The binder covered a patch on a Spirochaetia single-stranded DNA-binding protein where a helical stretch lies beside β-strands. The helical part offered aromatic and aliphatic side chains and a lysine, while the strands added polar side chains and exposed backbone.

Target sequence: MANDTNIVVLIGRLTRDSELKYTSGGTAVSRFSIAVNRMKRSGDQREEEVSFFDIVVWGKFAEVLNPYLTRGKQVCVEGELRQSRWEQDGQSRSRVEVVARNLQLLGGGPSSDVDMPSDNRSRERNSSQTASPMQGFPGPEQFDDDIPF

Starting design, a 67-residue minibinder: PSAEEMIRRARELFEDLKESGVSYRDAYNQLRNLYRIMKQNHPEGFNEEVERVFEEGMEYFRRAAAQ

Predicted starting complex, target first:
């Protein structure tokens, strides 16, 4: 039995720092959302449409990458869509995430000006940015099973 | 991170990839992407020994994927 094709490639910017957690079995998982812009023409004007996609990275790869996955970083994510389903208050709910197989940092980001080896990330601010809390909103059963919350 | 720390992280990822069940192609790509991230973000610490450790790990998976 062969797998059906399921391939996603996205380029976008992190909306906030990635969250690194461990399952009860000790497997690392990193979660973040990226903002992906789409330009369309509306007459003579350009219109921007922003989509937010939830990304999950598993294993040691997540652990070693997490320090670089900070708000505003541009990344290329290659992976697959994964659907979770559950019931909450008698209603069926579902969520789709991109499970990353690979991830590249693009554009250098805020750490590009580090001339000396410094592990201080205080220059990355979580100041009053309008983070979009509607992205990456997890369902309760989903986190109880695989990712501790 | 120091060159010593980069080597440690590369080796930890390499061993995890061998056990994880991901395809050899995906394992190669993950190690290569960490290599690129570390080289781009920490060029001062990225010496010949770090290069060699990453090259050896990537070559392992590249050969395994070709079989």
């Amino acid at each position: 039995m062969a797998n059906d094709t399921n391939i996603v490639v996205l380029i976008g910017r992190l909306t906030r720092d990635s969250e690194l957690k461990y399952t009860s079995g000790g497997t690392a998982v990193s979660r973040f959302s990226i903002a992906v812009n789409r330009m369309k023409r509306s007459g003579d004007q350009r219109e921007e449409e922003v989509s937010f996609f939830d990304i999950v990275v598993w294993g040691k790869f997540a652990e070693v990458l997490n320090p670089y996955l900070t708000r505003g970083k541009q990344v290329c994510v290659e992976g697959e869509l994964r659907q979770s389903r559950w019931e909450q208050d008698g209603q069926s709910r579902s969520r789709v995430e991109v499970v990353a197989r690979n991830l590249q940092l693009l554009g250098g980001g805020p750490s590009s000006d580090v001339d000396m080896p410094s592990d201080n990330r205080s220059r990355e601010r979580n100041s009053s940015q309008t983070a979009s809390p509607m992205q990456g909103f997890p369902g309760p059963e989903q986190f109880d099973d695989d990712i501790p919350f | 991170p120091s060159a010593e720390e980069m080597i440690r992280r590369a080796r930890e990822l390499f061993e995890d990839l061998k056990e994880s069940g991901v395809s050899y192609r995906d394992a190669y790509n993950q190690l290569r992407n960490l290599y690129r991230i570390m080289k781009q973000n920490h060029p001062e610490g990225f010496n010949e020994e770090v290069e060699r450790v990453f090259e050896e790990g990537m070559e392992y998976f590249r050969r395994a994927a070709a079989q």

However plausible, all structures and binding effects here were computed, not measured.

In the starting model, the binder's first helix placed E12, L13 and D16 around target K60, with L13 also reaching target F61. Its second helix ran from D26, beside target R101, through Q30, N33 and L34 to I37 and N41, beside target Y68. Each variant made one swap in the parent sequence, meaning the best design up to that point.

## Variant 1: D26F

D26F was predicted to bind far worse. Binder D26 had rested against target R101, and with phenylalanine there the binder could not be placed reliably. Trading a small acid for a large ring probably suited the arginine poorly, although no salt bridge had been modelled between them.

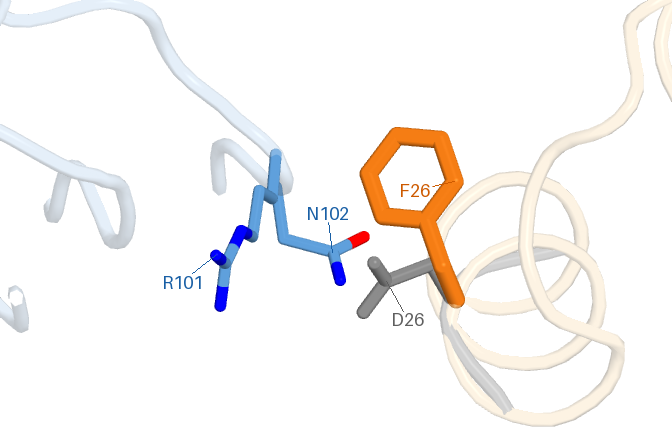
D26F overlaid on the parent's pose near target R101 and N102, with the old side chain gray, the new one orange and target residues blue. Dashes in these pictures mark polar contacts in a single prediction; a bond that most other predictions lack is treated as absent in the text.

## Variant 2: L13F

With L13F, the modelled interaction got much weaker. Phenylalanine still met target K60 and F61, as leucine had, but the binder moved and its D16 lost a hydrogen bond to the K60 backbone. The rigid ring apparently could not fit leucine's space without disturbing a neighbouring contact.

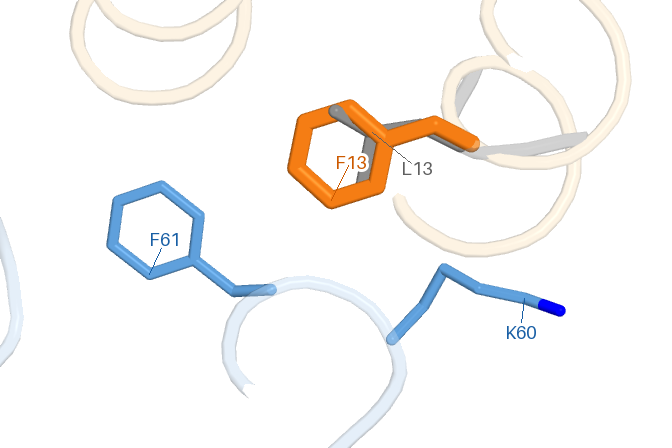
L13F beside target K60 and F61, with the parent superimposed on the new pose.

## Variant 3: I37Y

I37Y underperformed badly in silico. Isoleucine had nestled against target Y68 and L105, whereas the tyrosine variant gave no trustworthy complex. This hydrophobic spot may lack room for a long ring with a polar tip.

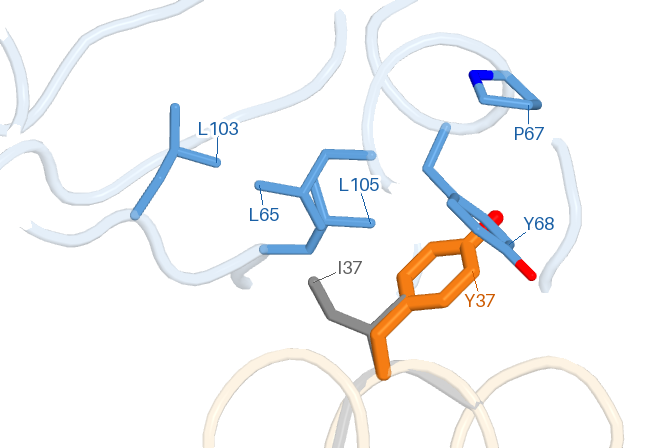
I37Y in the parent's pose, among target L65, P67, Y68, L103 and L105.

## Variant 4: Q30L

Q30L was predicted to be strongly deleterious. Binder Q30 had lain against target F61 and hydrogen-bonded to the target R101 backbone, while its own backbone bonded to target N102. Leucine left the binding mode uncertain, plausibly because it offers hydrophobic surface but no side-chain hydrogen bond.

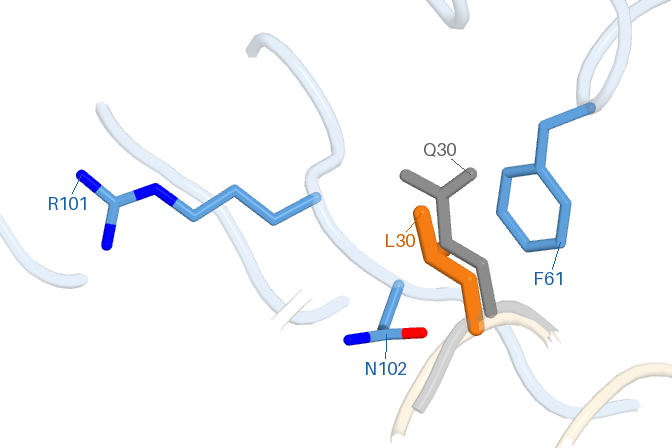
Q30L overlaid on the parent's pose beside target F61, R101 and N102.

## Variant 5: Q40N

Q40N was predicted to be neutral, so the parent sequence stayed. Glutamine, late in the binder's second helix, had only grazed target G108, and the shorter asparagine made no lasting contact. The binder repositioned, but there seemed to be little to lose here.

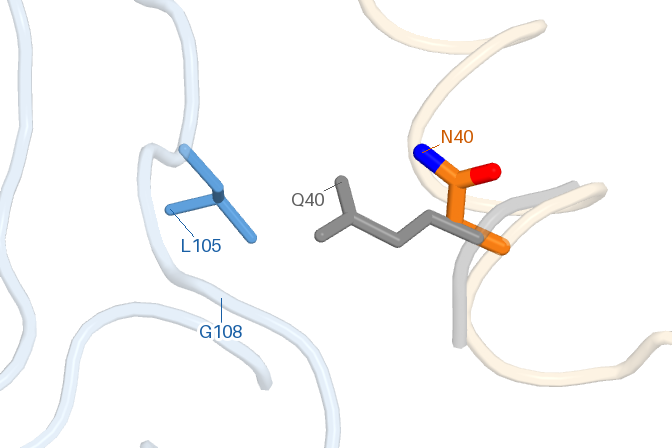
Q40N with target L105 and G108.

## Variant 6: Q40E

Q40E left the modelled interaction about as strong as before. Glutamate gave up the glancing contact with target G108 and found no stable partner. The binder also moved, losing the bond from its Q30 backbone to target N102, which suggests that this particular bond was dispensable.

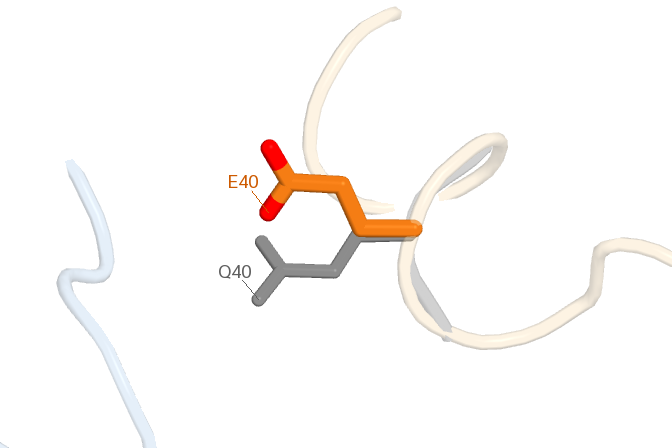
Q40E with the parent superimposed on the new pose and no target residue close enough to draw.

## Variant 7: L13R

The L13R variant was expected to be a much weaker binder. Leucine's contacts with target K60 and F61 gave way to an unresolved binding mode. A long, positive side chain was probably a poor match for a snug site next to a lysine.

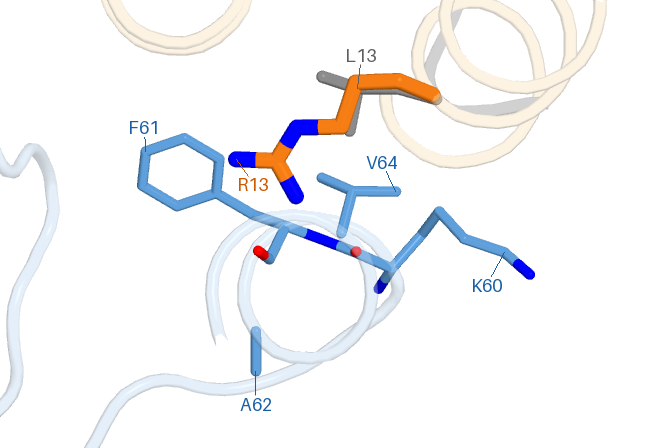
L13R in the parent's pose, near target K60, F61, A62 and V64.

## Variant 8: Q30V

Q30V fell far short of the parent sequence in silico, and no dependable arrangement emerged. Valine is short, branched and nonpolar, so it presumably could not span target F61 and the R101 backbone as glutamine had. It is also less favorable in a helix.

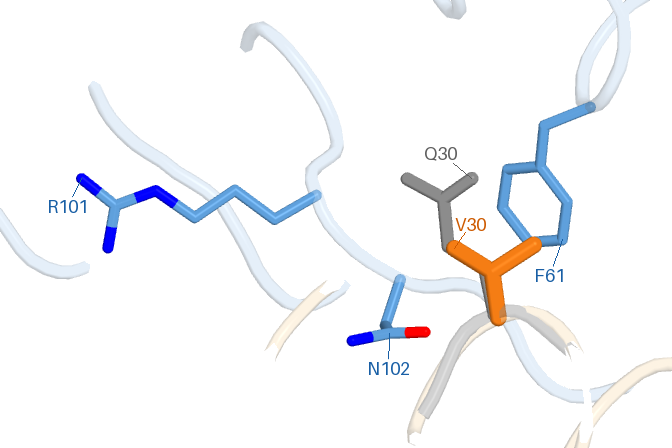
Q30V placed on the parent's pose with target F61, R101 and N102.

## Variant 9: Q30D

Q30D was predicted to bind much worse, with no convincing placement on the target. Polarity alone apparently could not replace glutamine. Aspartate is shorter, offers less surface to target F61, and normally cannot donate a hydrogen bond to a backbone carbonyl such as that of target R101.

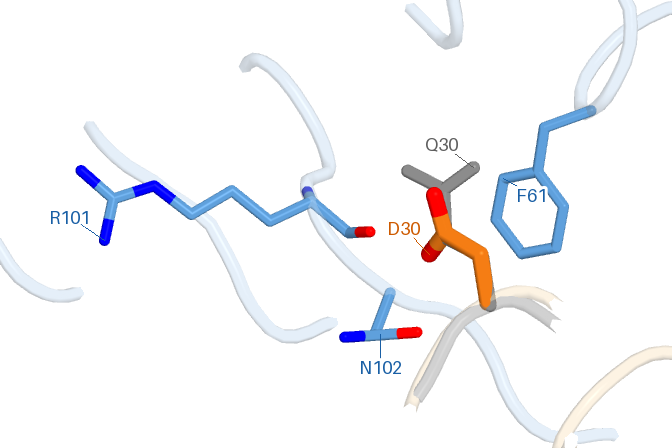
Q30D in the parent's pose, next to target F61, R101 and N102.

## Variant 10: L13W

L13W made the modelled interaction far weaker. Where leucine had fitted against target K60 and F61, tryptophan yielded no reliable complex. Its double ring was likely too bulky, in line with the phenylalanine result.

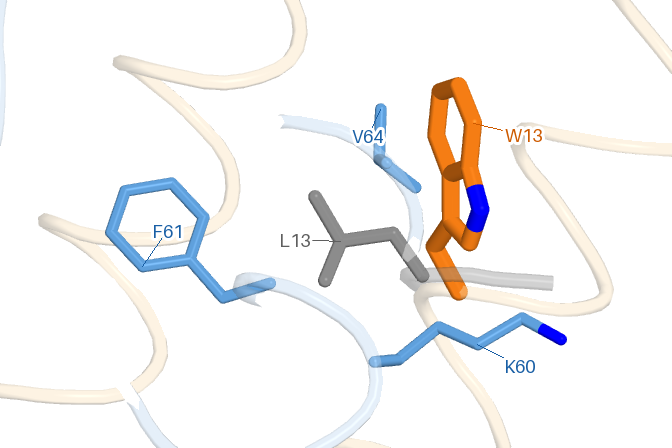
L13W with target K60, F61 and V64.

## Variant 11: E44H

E44H performed about like the parent sequence in silico and was not kept. Although the binder settled differently, neither residue at this loop position held a contact with the target, which may be why removing the charge mattered little.

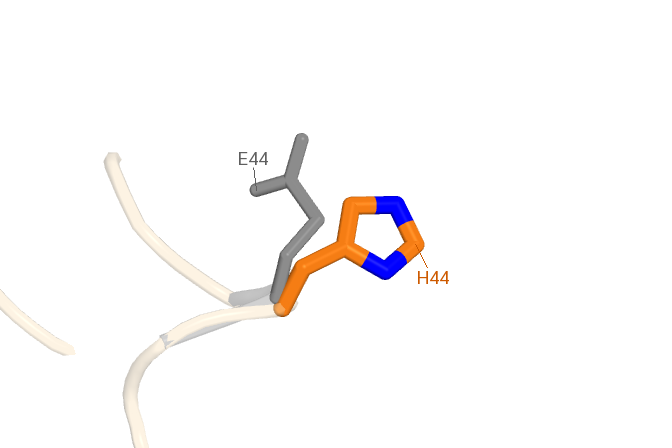
E44H with the parent overlaid on the new pose and no target residue within drawing range.

## Variant 12: L13H

L13H was predicted to be highly deleterious, and the binder's position became uncertain. Histidine is close to leucine in size, but flat and polar. The site at target K60 and F61 therefore seemed sensitive to shape and hydrophobicity as well as bulk.

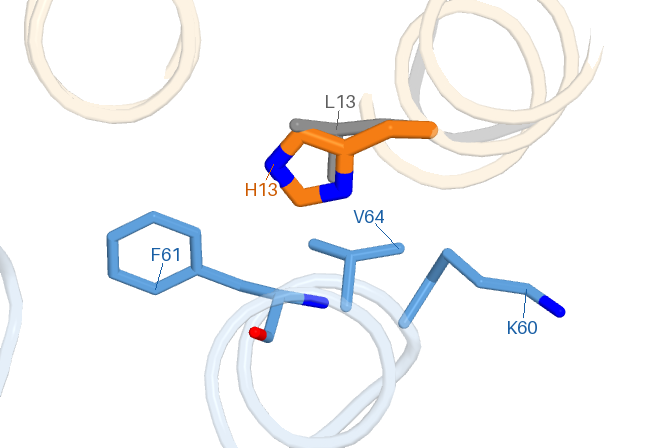
L13H superimposed on the parent's pose near target K60, F61 and V64.

## Variant 13: R9D

R9D was predicted to bind better, and this variant became the parent sequence. Arginine, on the binder's first helix, had only brushed target V64, whereas aspartate sat against it in an adjusted pose. The shorter side chain may have allowed a closer approach, and reversing the charge probably suited nearby target K60.

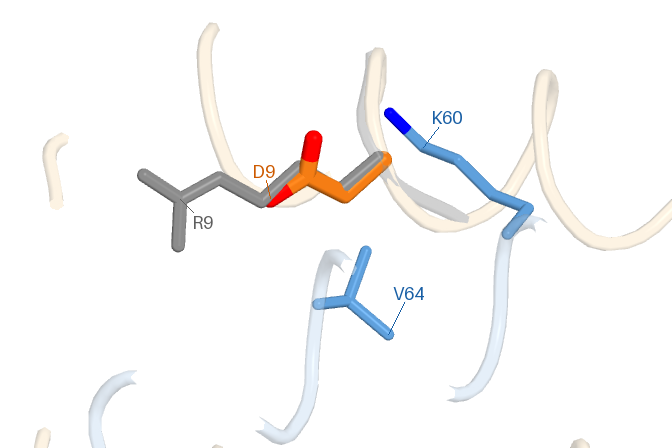
R9D beside target K60 and V64, with the previous binder overlaid on the new pose.

## Variant 14: Y28M

Added to the R9D parent, Y28M was predicted to be neutral and was left behind. The binder's placement changed, but neither tyrosine nor methionine engaged the target consistently. This position on the second helix appeared to contribute little to the interface.

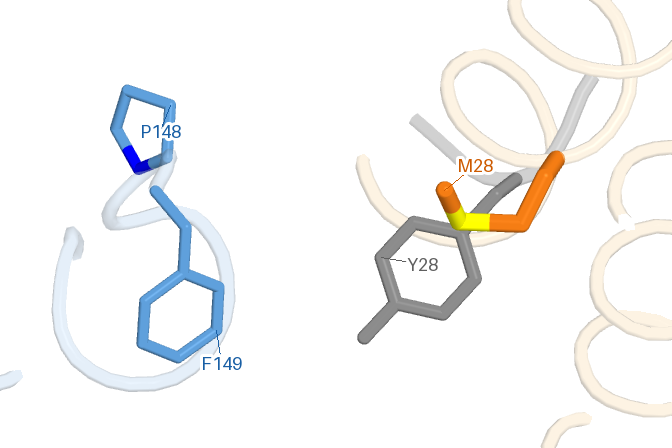
Y28M with target P148 and F149.

## Variant 15: N33T

N33T outperformed the parent sequence in silico and was carried forward alongside R9D. Asparagine had hydrogen-bonded to target N102. Threonine kept that partner, bonded to the target L103 backbone, and tucked against target F61 and L65. As the binder resettled, its N29 met target N102 and its I37 reached target L65.

Threonine carries a hydroxyl and a methyl on one short branch, which likely suited this boundary between a polar strand and hydrophobic helical residues.

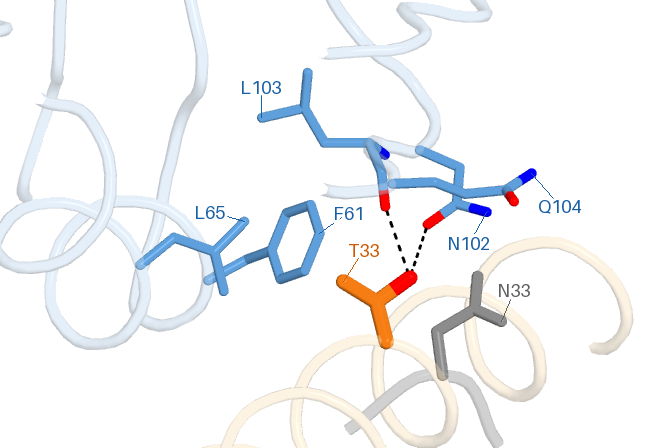
N33T among target F61, L65, N102, L103 and Q104.

## Variant 16: D16E

With D16E, predicted binding was essentially unchanged, and the parent kept aspartate. Glutamate preserved both the contact with target K60 and the hydrogen bond to its backbone, and also touched target G59. Either acid seemed able to do the job, and the added contact brought no evident gain.

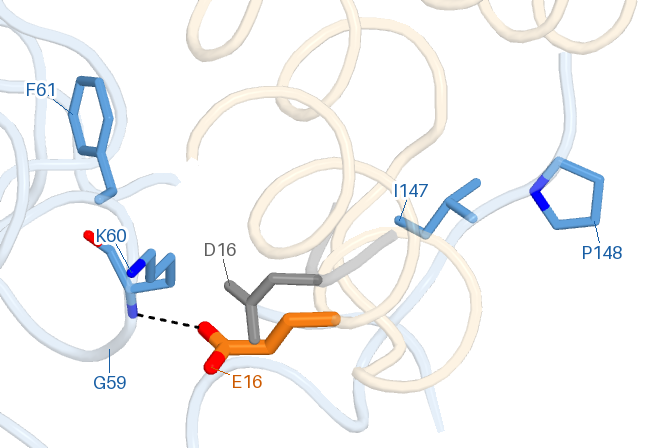
D16E with target G59, K60, F61, I147 and P148.

## Variant 17: L13Y

L13Y was expected to give a far weaker binder. Tyrosine stayed against target K60 but lost leucine's contact with target F61. In the altered pose, binder D9 left target V64, and binder E12 lost its packing and salt bridge with K60. A new hydrogen bond from binder D26 to target N102 evidently did not compensate. Once again, a ring here seemed to unseat the first helix.

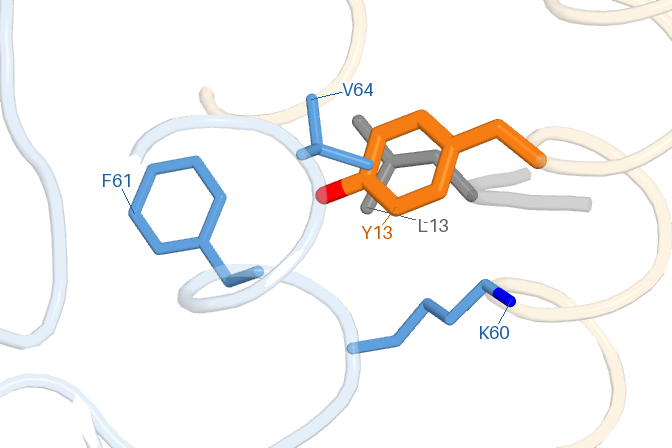
L13Y next to target K60, F61 and V64.

## Variant 18: T33W

The modelled interaction got much weaker with T33W. The binder moved, and tryptophan lay against target Q104, without threonine's packing against target F61 and L65 or its hydrogen bonds to target N102 and L103. The indole was probably too large for the junction that threonine had occupied.

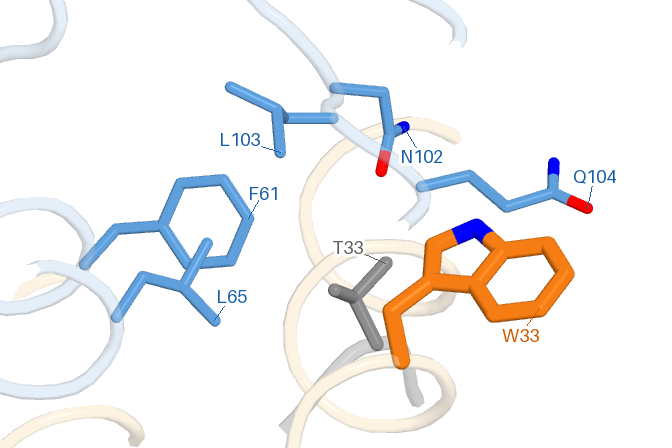
T33W with target F61, L65, N102, L103 and Q104.

## Variant 19: P1T

P1T was predicted to bind about equally well and was not adopted. The binder's N-terminal proline had made only fleeting contact with target Y68, and threonine had no consistent partner, so this end of the chain looked peripheral.

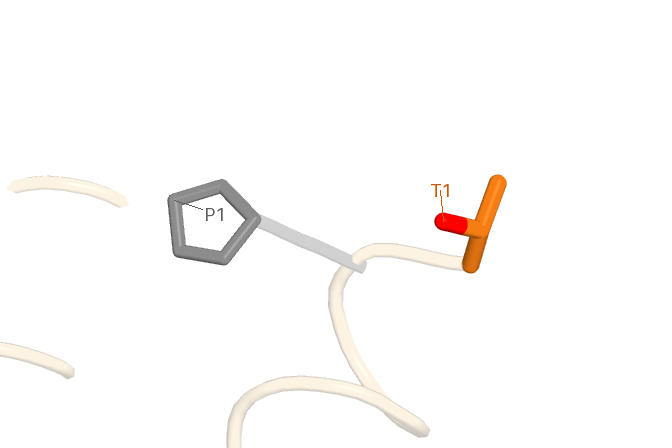
P1T with the parent superimposed on the new pose and no target residue near enough to show.

## The resulting design

The best design combined R9D and N33T and was predicted to bind far better than the starting one.

Final sequence: PSAEEMIRDARELFEDLKESGVSYRDAYNQLRTLYRIMKQNHPEGFNEEVERVFEEGMEYFRRAAAQ

Its interface was modelled with confidence. Binder D9 and E12 both formed salt bridges with target K60, while binder T33 linked the target's helical patch to the neighbouring strand.

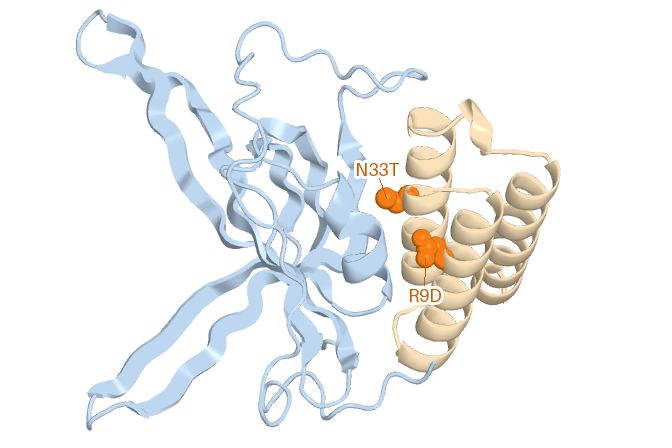
The whole final complex, with the target pale blue, the binder pale orange and the side chains changed by R9D and N33T as orange spheres.

## What this target wants

On the binder's first helix, the predictions favor acids around target K60: aspartate at 9, glutamate at 12, and either one at 16. Among them, position 13 favors leucine against target K60 and F61. Every ring tried there, and arginine too, was predicted to be strongly deleterious, though other aliphatic residues went untested.

On the second helix, the predictions favor glutamine at 30 and threonine at 33, each combining contact with target F61 and a hydrogen bond to the strand's backbone. They also favor isoleucine over tyrosine at 37, against target L65, Y68 and L105, and aspartate over phenylalanine at 26, beside target R101, despite the nearby like charge of target E78. Binder L34 covered target V64, and binder N41 and H42 met target Y68, but these were never varied.

The swaps tried at binder positions 1, 28, 40 and 44 made little computed difference. The predictions argue mainly against putting large rings at 13, 26, 33 or 37, placing arginine near target K60, and giving up glutamine's reach and amide at 30.